Nanobody variants against L-2,4-diaminobutyric acid acetyltransferase

An arginine projecting from a helix marked the modelled binding site on L-2,4-diaminobutyric acid acetyltransferase from Bacillales. The site also included several leucines, a glycine-containing loop and the C-terminal tail. Every structure and binding outcome described here was computed, and none was measured in an experiment.

Target: MMLEEVDIRPPSERDGGDMWRAARDAGTLDVNTPYSYLLLGKHFGGTCAVAKRGGKTVGFVTGFRPPGKPDTWFVWQIGVDAEARGQGIGRRLLEHVLGRSDNADIRYLEATVSPSNAASRSLFFGLARSLGLDCEISAGFPAELFPDGAHEKEELYRIGPFTYQP

Starting nanobody (VHH): EVQLVESGGGLVQPGGSLTLSCAASGFTFDFWAMAWYRQAPGKKRELVAGIFIAGITGYMDSVKGRFTISRDNAKNSVYLQMNSLRAEDTAVYYCARLDPESGSSDEFDHWGQGTLVTVSS

In silico complex, binder last:
């Protein structure tokens, strides 16, 4: 598969159903309500992305700038369909959001990653290393904050500072 | 055939400057992240600076503020401006194309032949 066959763009609300399906099909993500993906596409498209191949959504990233940390992009979820994995799509989704002109004032990427999620760990470490940056790991959401005690803790990953060529 | 050709290395005094260039061919340059890294004799290679497709850049700590990576997609070229050079910057510098597969952070797809930078008085 060639990288040129994948188109990455901001979502709209029309992409919400496809993002929901991709999250469900990833097998490793908490699947939020379909309504939440509609909201993200409608209101947060500038900090989200969808990857399309032949009209099919094969990957997505959702995220936002926390109001108290406007120089930071918090990545909520990132997922790539099984048949499209191993082709750099996850990293390209991250690069696409960070590279938008409206996002040129972003200096840090943050995400929470469960210790058991080796794919996300590898994705974020690879991103940091390809730019000569470290990926800092600190406390995020301890398991006790999750209702019913059924959720693994989430560690905070922080990468930056990014710069942008003139 | 993928080719990456580095140029611009040479002998320079401490505090001096050099510009390295990398001419790329044999692939669609605009779809690939690129990097410079270096290897001094007897040392492990280290990534010096990276640049993503849309011009997002990052630098190793020891070169921040002194080195600037850039790309010109119209010319299929990557550059490294090196200012305030120090003896520890002496190395062979390589242009590299980043492997697009996630999770393999140390795998570069293709390498140039390298250009030698020597910083000595």
């Amino acid at each position: 598969m060639m990288l040129e066959e994948v188109d990455i763009r901001p979502p709209s609300e029309r992409d919400g159903g496809d993002m929901w399906r991709a999250a469900r099909d990833a097998g490793t993500l908490d699947v939020n309500t379909p309504y939440s993906y509609l909201l993200l596409g409608k209101h947060f498209g500038g900090t989200c992305a969808v990857a399309k191949r032949g009209g099919k959504t094969v990957g997505f990233v959702t995220g936002f700038r926390p109001p108290g940390k406007p120089d930071t992009w918090f990545v909520w979820q990132i997922g790539v369909d099984a048949e499209a994995r191993g082709q750099g799509i996850g990293r390209r989704l991250l690069e696409h959001v960070l590279g938008r002109s409206d996002n040129a004032d972003i200096r840090y990427l943050e995400a929470t990653v469960s210790p058991s999620n080796a794919a996300s760990r590898s994705l974020f470490f690879g991103l940091a290393r390809s730019l000569g940056l470290d990926c800092e790991i600190s406390a995020g959401f301890p398991a006790e904050l999750f209702p019913d005690g059924a959720h693994e803790k989430e560690e905070l990953y922080r990468i930056g500072p990014f710069t942008y060529q003139p | 055939e993928v080719q990456l050709v580095e140029s611009g290395g040479g002998l320079v005094q401490p505090g001096g400057s050099l510009t390295l260039s990398c001419a790329a061919s044999g692939f669609t340059f605009d779809f690939w992240a690129m990097a410079w890294y270096r290897q001094a004799p007897g040392k492990k290679r280290e990534l010096v600076a990276g640049i993503f497709i849309a011009g997002i850049t990052g630098y190793m700590d020891s070169v921040k503020g002194r080195f600037t990576i850039s790309r010109d997609n119209a010319k299929n070229s990557v550059y490294l401006q090196m200012n305030s050079l120090r003896a520890e910057d002496t190395a062979v510098y390589y242009c590299a194309r980043l492997d697009p597969e996630s999770g393999s952070s140390d795998e570069f797809d293709h390498w140039g032949q390298g250009t030698l930078v020597t910083v000595s008085s």

Numbering is sequential along each chain and follows no antibody scheme. In the starting model, the binder's CDR2 loop paired with the target's tail, while CDR3 reached target Gly88 and Arg129. Each mutant was compared with its parent, the best design up to that point, and all mutations were in the binder.

Combining p.Ile53Leu, p.Thr57Leu, p.Gly58Ala and p.Ser105Asp sent computed binding sharply down. The mutant could not be placed reliably on the target. Binder Thr57 had hydrogen-bonded to target Thr163 through both backbone and side chain, so losing its hydroxyl was a plausible cause, as was crowding from the methyl added at position 58.

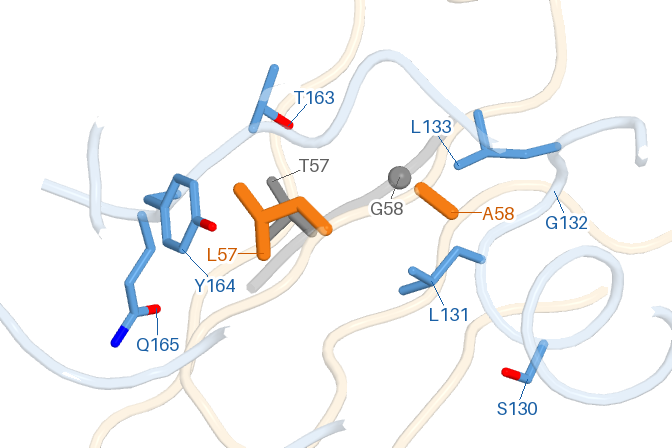
Mutations p.Thr57Leu and p.Gly58Ala laid onto the parent's pose near target Leu131 and Thr163, with old side chains gray, new ones orange and target residues blue. The close-ups each come from a single predicted structure, whose polar contacts are dashed; some don't hold up in repeat predictions, and the text doesn't count them.

With p.Phe52Leu and p.Ile53Arg, computed binding went up, and this mutant became the parent. In CDR2, Ile53 had only grazed target Glu95, whereas Arg53 formed a salt bridge with it and lay against target Arg92 despite their like charges. The smaller Leu52 kept contact with target Glu95 and Leu131 but gave up Leu127 and Ser130. The new charge pair may have outweighed the lost packing, although neither mutation was tested alone.

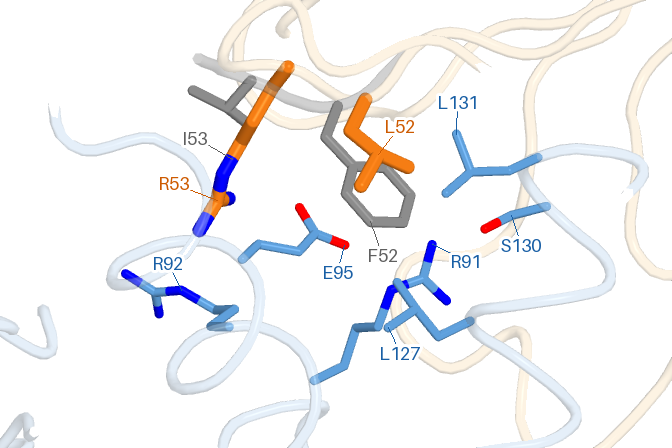
Mutations p.Phe52Leu and p.Ile53Arg with target Arg92, Glu95 and Leu131.

The set p.Ile51Phe, p.Thr57Ile, p.Ser105Asp and p.Asp106Phe was expected to hurt severely, and it yielded no dependable complex. It removed the binder hydroxyl that bonded to target Thr163 and the Asp106 carboxylate that paired with target Arg129. It also enlarged binder residue 51, which had rested against target Gln165. Any of these changes could have contributed.

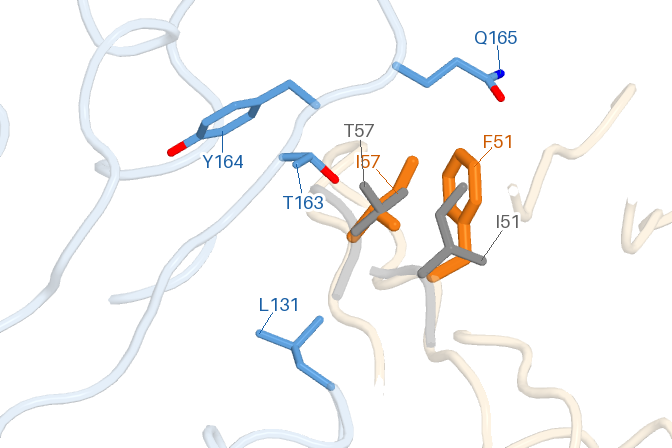
Mutations p.Thr57Ile and p.Ile51Phe with target Thr163, Tyr164 and Gln165.

Computed binding went down with p.Asp30Ser, p.Ala54Ser, p.Glu101Asp and p.Gly103Val. Polar Ser54 sat more loosely against target Gly99 than alanine had. In CDR3, Asp101 kept a hydrogen bond to the backbone of target Gly88 but not Gln87, and Val103 lost the bond from glycine's backbone to target Arg129. Position 30, in CDR1, made no lasting contact in either form.

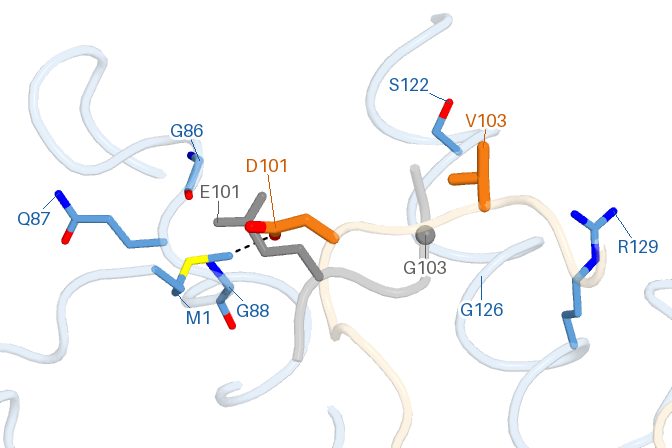
Mutations p.Glu101Asp and p.Gly103Val with target Gln87, Gly88, Ser122 and Arg129.

A related mutant, carrying p.Asp30Ser, p.Pro100Ser, p.Glu101Asp and p.Gly103Val, was also expected to hurt. Binder residue 100 only brushed target Gly88 and Arg91, whether proline or serine. The hydrogen bonds to target Gln87 and Arg129 were again lost, which pointed toward the CDR3 mutations shared with the previous mutant.

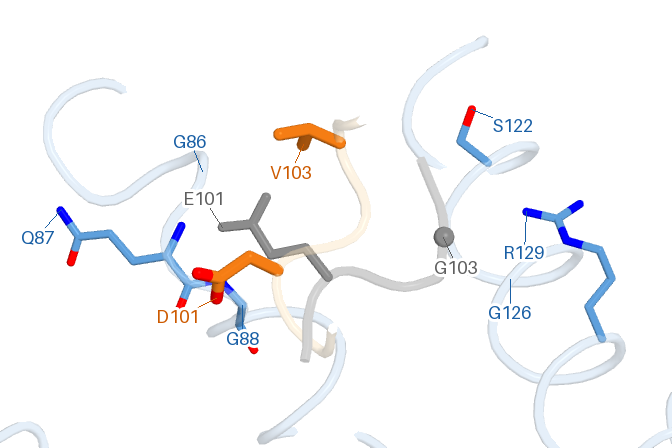
Mutations p.Glu101Asp and p.Gly103Val with target Gly86, Gln87, Gly88 and Arg129.

The pair p.Glu101Ala and p.Gly103Ile left computed binding about level, and the parent was retained. Hydrogen bonds to target Gln87, Gly88 and Arg129 gave way to packing, with Ala101 against target Gln87 and Ile103 against target Leu123. Binder Phe31 also gained contact with target Glu4. The added packing may have offset the polar losses.

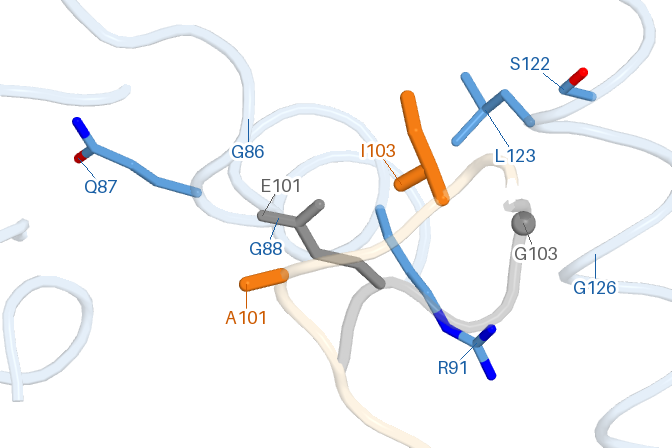
Mutations p.Glu101Ala and p.Gly103Ile with target Gln87, Gly88 and Leu123.

Together, p.Gly50Asn, p.Gly55Ser, p.Tyr59Phe and p.Glu101Arg drove computed binding far down and left the binder's placement uncertain. Arginine could not accept the hydrogen bonds that binder Glu101 had made with the target backbone, and Asn50 may have crowded target Ser130 and Leu131. Binder residues 55 and 59 had bonded through their backbones, so the contacts said little about those two mutations.

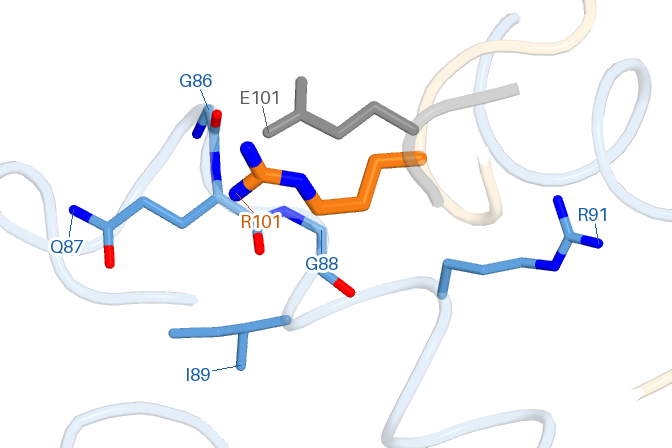
Mutation p.Glu101Arg laid onto the parent's pose near target Gly86, Gln87, Gly88 and Arg91.

For p.Ala33Val, p.Thr57Ile, p.Glu101Leu and p.Gly103Ile, computed binding went steeply down, with no reliable model of the complex. Binder Ala33, in CDR1, had made only glancing contact with target Arg91. Ile103 and loss of the acid at position 101 had been tolerated together, so suspicion fell on the missing Thr57 hydroxyl, though the bulk of Val33 or Leu101 could also have mattered.

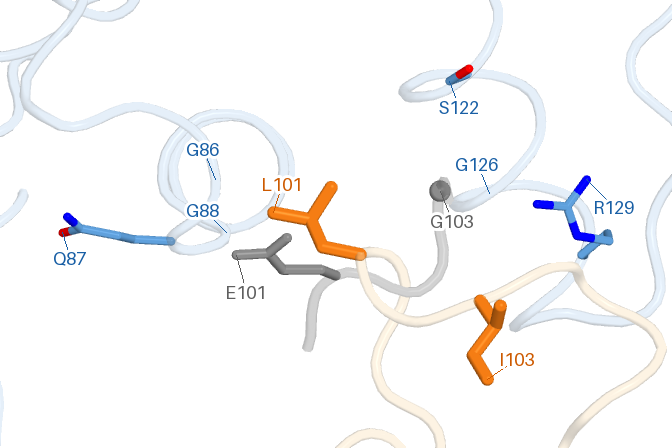
Mutations p.Glu101Leu and p.Gly103Ile laid onto the parent's pose near target Gln87, Gly88 and Arg129.

Mutations p.Gly55Glu and p.Ser104Pro were expected to help greatly, and both passed into the new parent. Binder Glu55 kept the backbone hydrogen bond with target Gln165 and added packing against it. In CDR3, Ser104 had scarcely reached target Arg129, whereas Pro104 lay against target Phe125. Target Arg129 gained a hydrogen bond with framework Tyr37 and switched its salt bridge from binder Asp106 to Asp109. Proline suits aromatic faces and restricts the backbone, so it may have organized the loop, but its effect was not isolated.

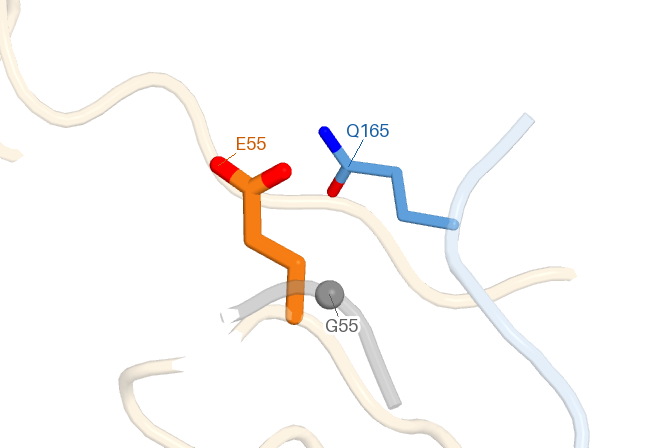
Mutation p.Gly55Glu with target Gln165.

Introducing p.Arg53Asp and p.Glu101Leu took computed binding far down, and no trustworthy pose emerged. Binder Arg53 had lain against target Arg92 and Glu95, where an aspartate might be repelled by the glutamate. Leu101 also lacked the carboxylate that had bonded to the backbone of target Gly88.

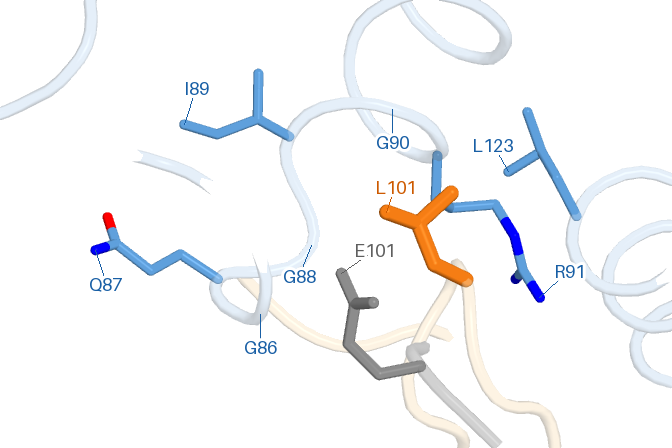
Mutation p.Glu101Leu laid onto the parent's pose near target Gly86, Gln87 and Gly88.

Computed binding went up with p.Asp30Ser, p.Phe31Ser, p.Glu55Gly and p.Glu101Asp, and all four were carried forward. The shorter Asp101 hydrogen-bonded to the backbones of both target Gln87 and Gly88, where glutamate had bonded only to Gly88. Restored Gly55 lost the packing against target Gln165 but kept the backbone bond, and neither CDR1 serine made steady contact. Because Ser30 and Asp101 had also appeared in two poorer mutants, any benefit from them probably depended on the accompanying residues.

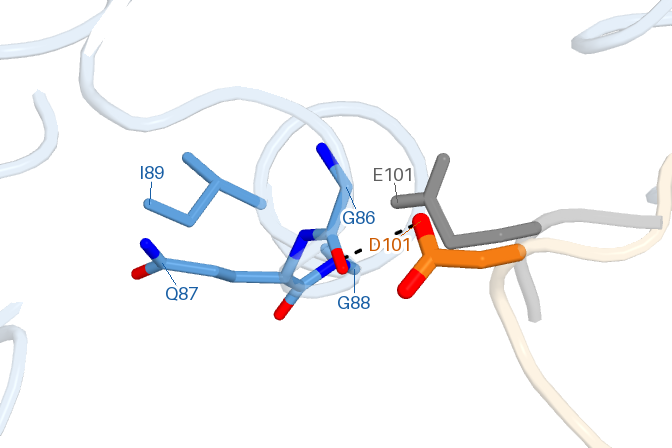
Mutation p.Glu101Asp with target Gly86, Gln87, Gly88 and Ile89.

The CDR3 mutations p.Leu98Gly and p.Pro100Glu were expected to hurt badly. Binder Leu98 had rested on target Ser130, and Pro100 on target Gly88 and Arg91, but neither replacement held a contact. The bond from binder Tyr37 to target Arg129 also disappeared, suggesting that the disturbance spread beyond the loop.

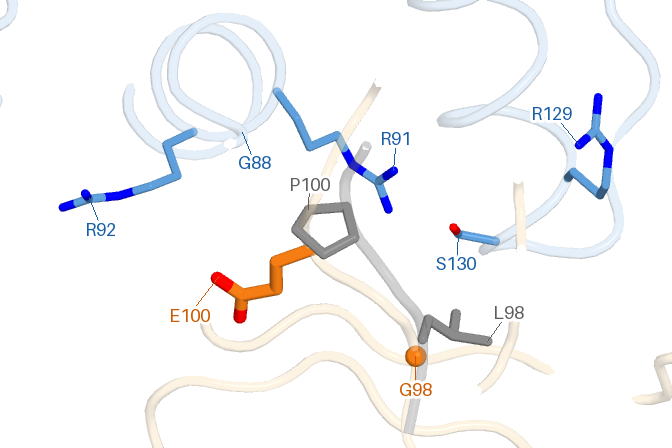
Mutations p.Pro100Glu and p.Leu98Gly with target Gly88, Arg91 and Ser130.

With p.Leu98Asn and p.Gly103Tyr, computed binding went down. Binder Asn98 exchanged packing for a hydrogen bond to target Ser130, while Tyr103 lost the backbone bond to target Arg129 and found no new partner. Arg129 regained binder Asp106 but lost Tyr37, and binder Pro100 no longer packed against target Gly88. The new polar contacts apparently did not make up for these losses.

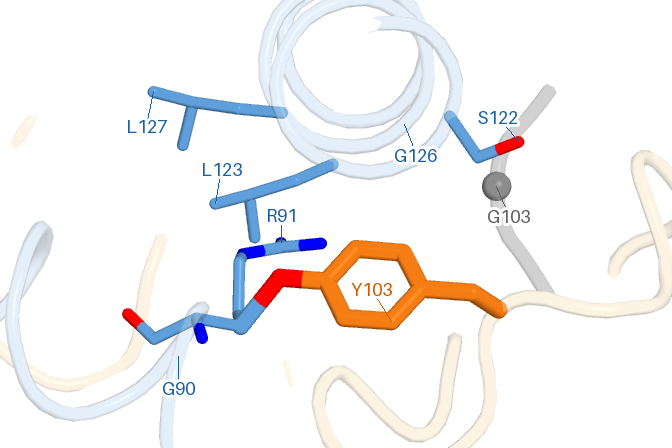
Mutation p.Gly103Tyr with target Ser122, Leu123 and Gly126.

Pairing p.Gly58Ala with p.Gly103Asn brought computed binding sharply down and gave no credible complex. Binder Gly58 had lightly touched target Leu131 and Thr163, between two binder residues that bonded to the target backbone, so even a methyl might have disrupted that pairing. Asn103 may also have disturbed the backbone bond to target Arg129.

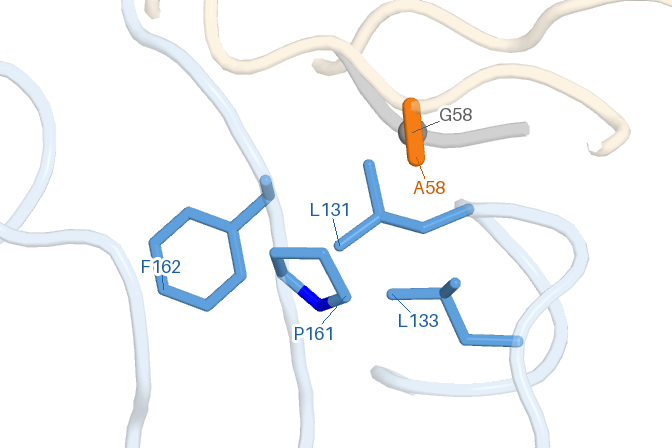
Mutation p.Gly58Ala with target Leu131, Leu133, Pro161 and Phe162.

The combination of p.Leu52Ala, p.Gly55Glu, p.Gly58Val and p.Asp106Glu was expected to hurt greatly, and its pose was unresolved. Glu55 had been accommodated before, and binder Asp106 had only skimmed target Arg129. The likelier causes were bulk at position 58 and the shortening of Leu52, which had packed against target Glu95 and Leu131.

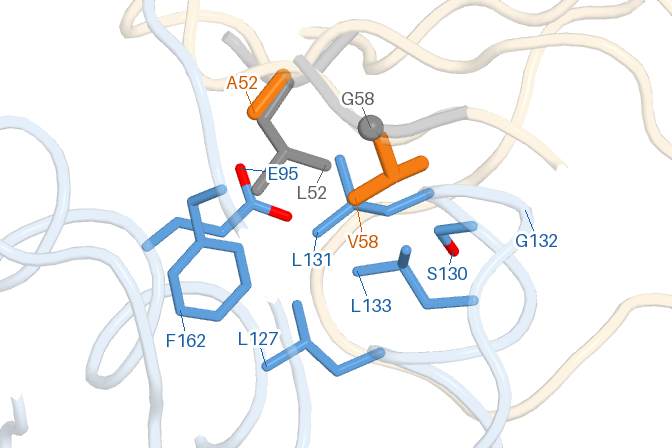
Mutations p.Leu52Ala and p.Gly58Val laid onto the parent's pose near target Glu95, Leu131 and Phe162.

The best design overall carried p.Asp30Ser, p.Phe31Ser, p.Phe52Leu, p.Ile53Arg, p.Glu101Asp and p.Ser104Pro. Its computed binding was far above that of the start, and its interface was predicted with confidence.

Final nanobody: EVQLVESGGGLVQPGGSLTLSCAASGFTFSSWAMAWYRQAPGKKRELVAGILRAGITGYMDSVKGRFTISRDNAKNSVYLQMNSLRAEDTAVYYCARLDPDSGPSDEFDHWGQGTLVTVSS

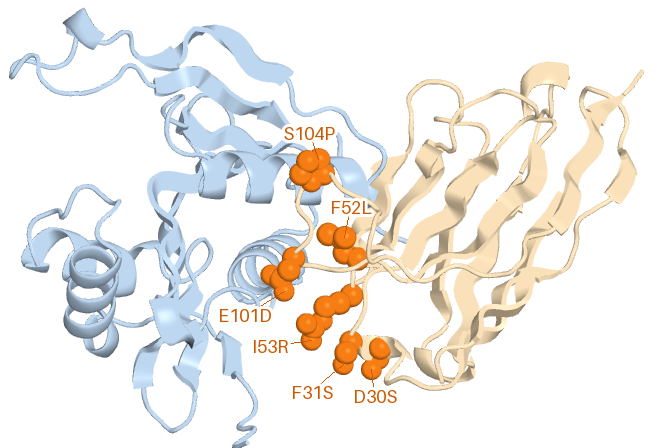
The whole final complex, with the target pale blue, the binder pale orange and side chains that differ from the start as orange spheres.

The predictions favored a CDR2 whose backbone paired with target Gln165, Thr163 and Leu131 through binder positions 55, 57 and 59. They favored threonine's hydroxyl at 57 and glycine at 58, while 55 accepted glycine or glutamate. Binder Leu52 and Ile56 supplied hydrophobic packing, the latter against target Leu98, Phe162 and Tyr164, and arginine suited position 53 near target Arg92 and Glu95.

In CDR3, the preferred pattern was nonpolar Leu98 and Pro100, an acid at 101 facing the backbone of target Gln87 and Gly88, glycine at 103, and proline at 104 against target Phe125. Target Arg129 was held by binder Tyr37, Asp109 and the backbone of residues 103 to 105. The predictions disfavored a hydrophobic residue at binder position 57, any side chain at 58, aspartate at 53, leucine or arginine at 101, and loss of the leucine at 98. All these preferences were inferred from mutants that carried several mutations at once.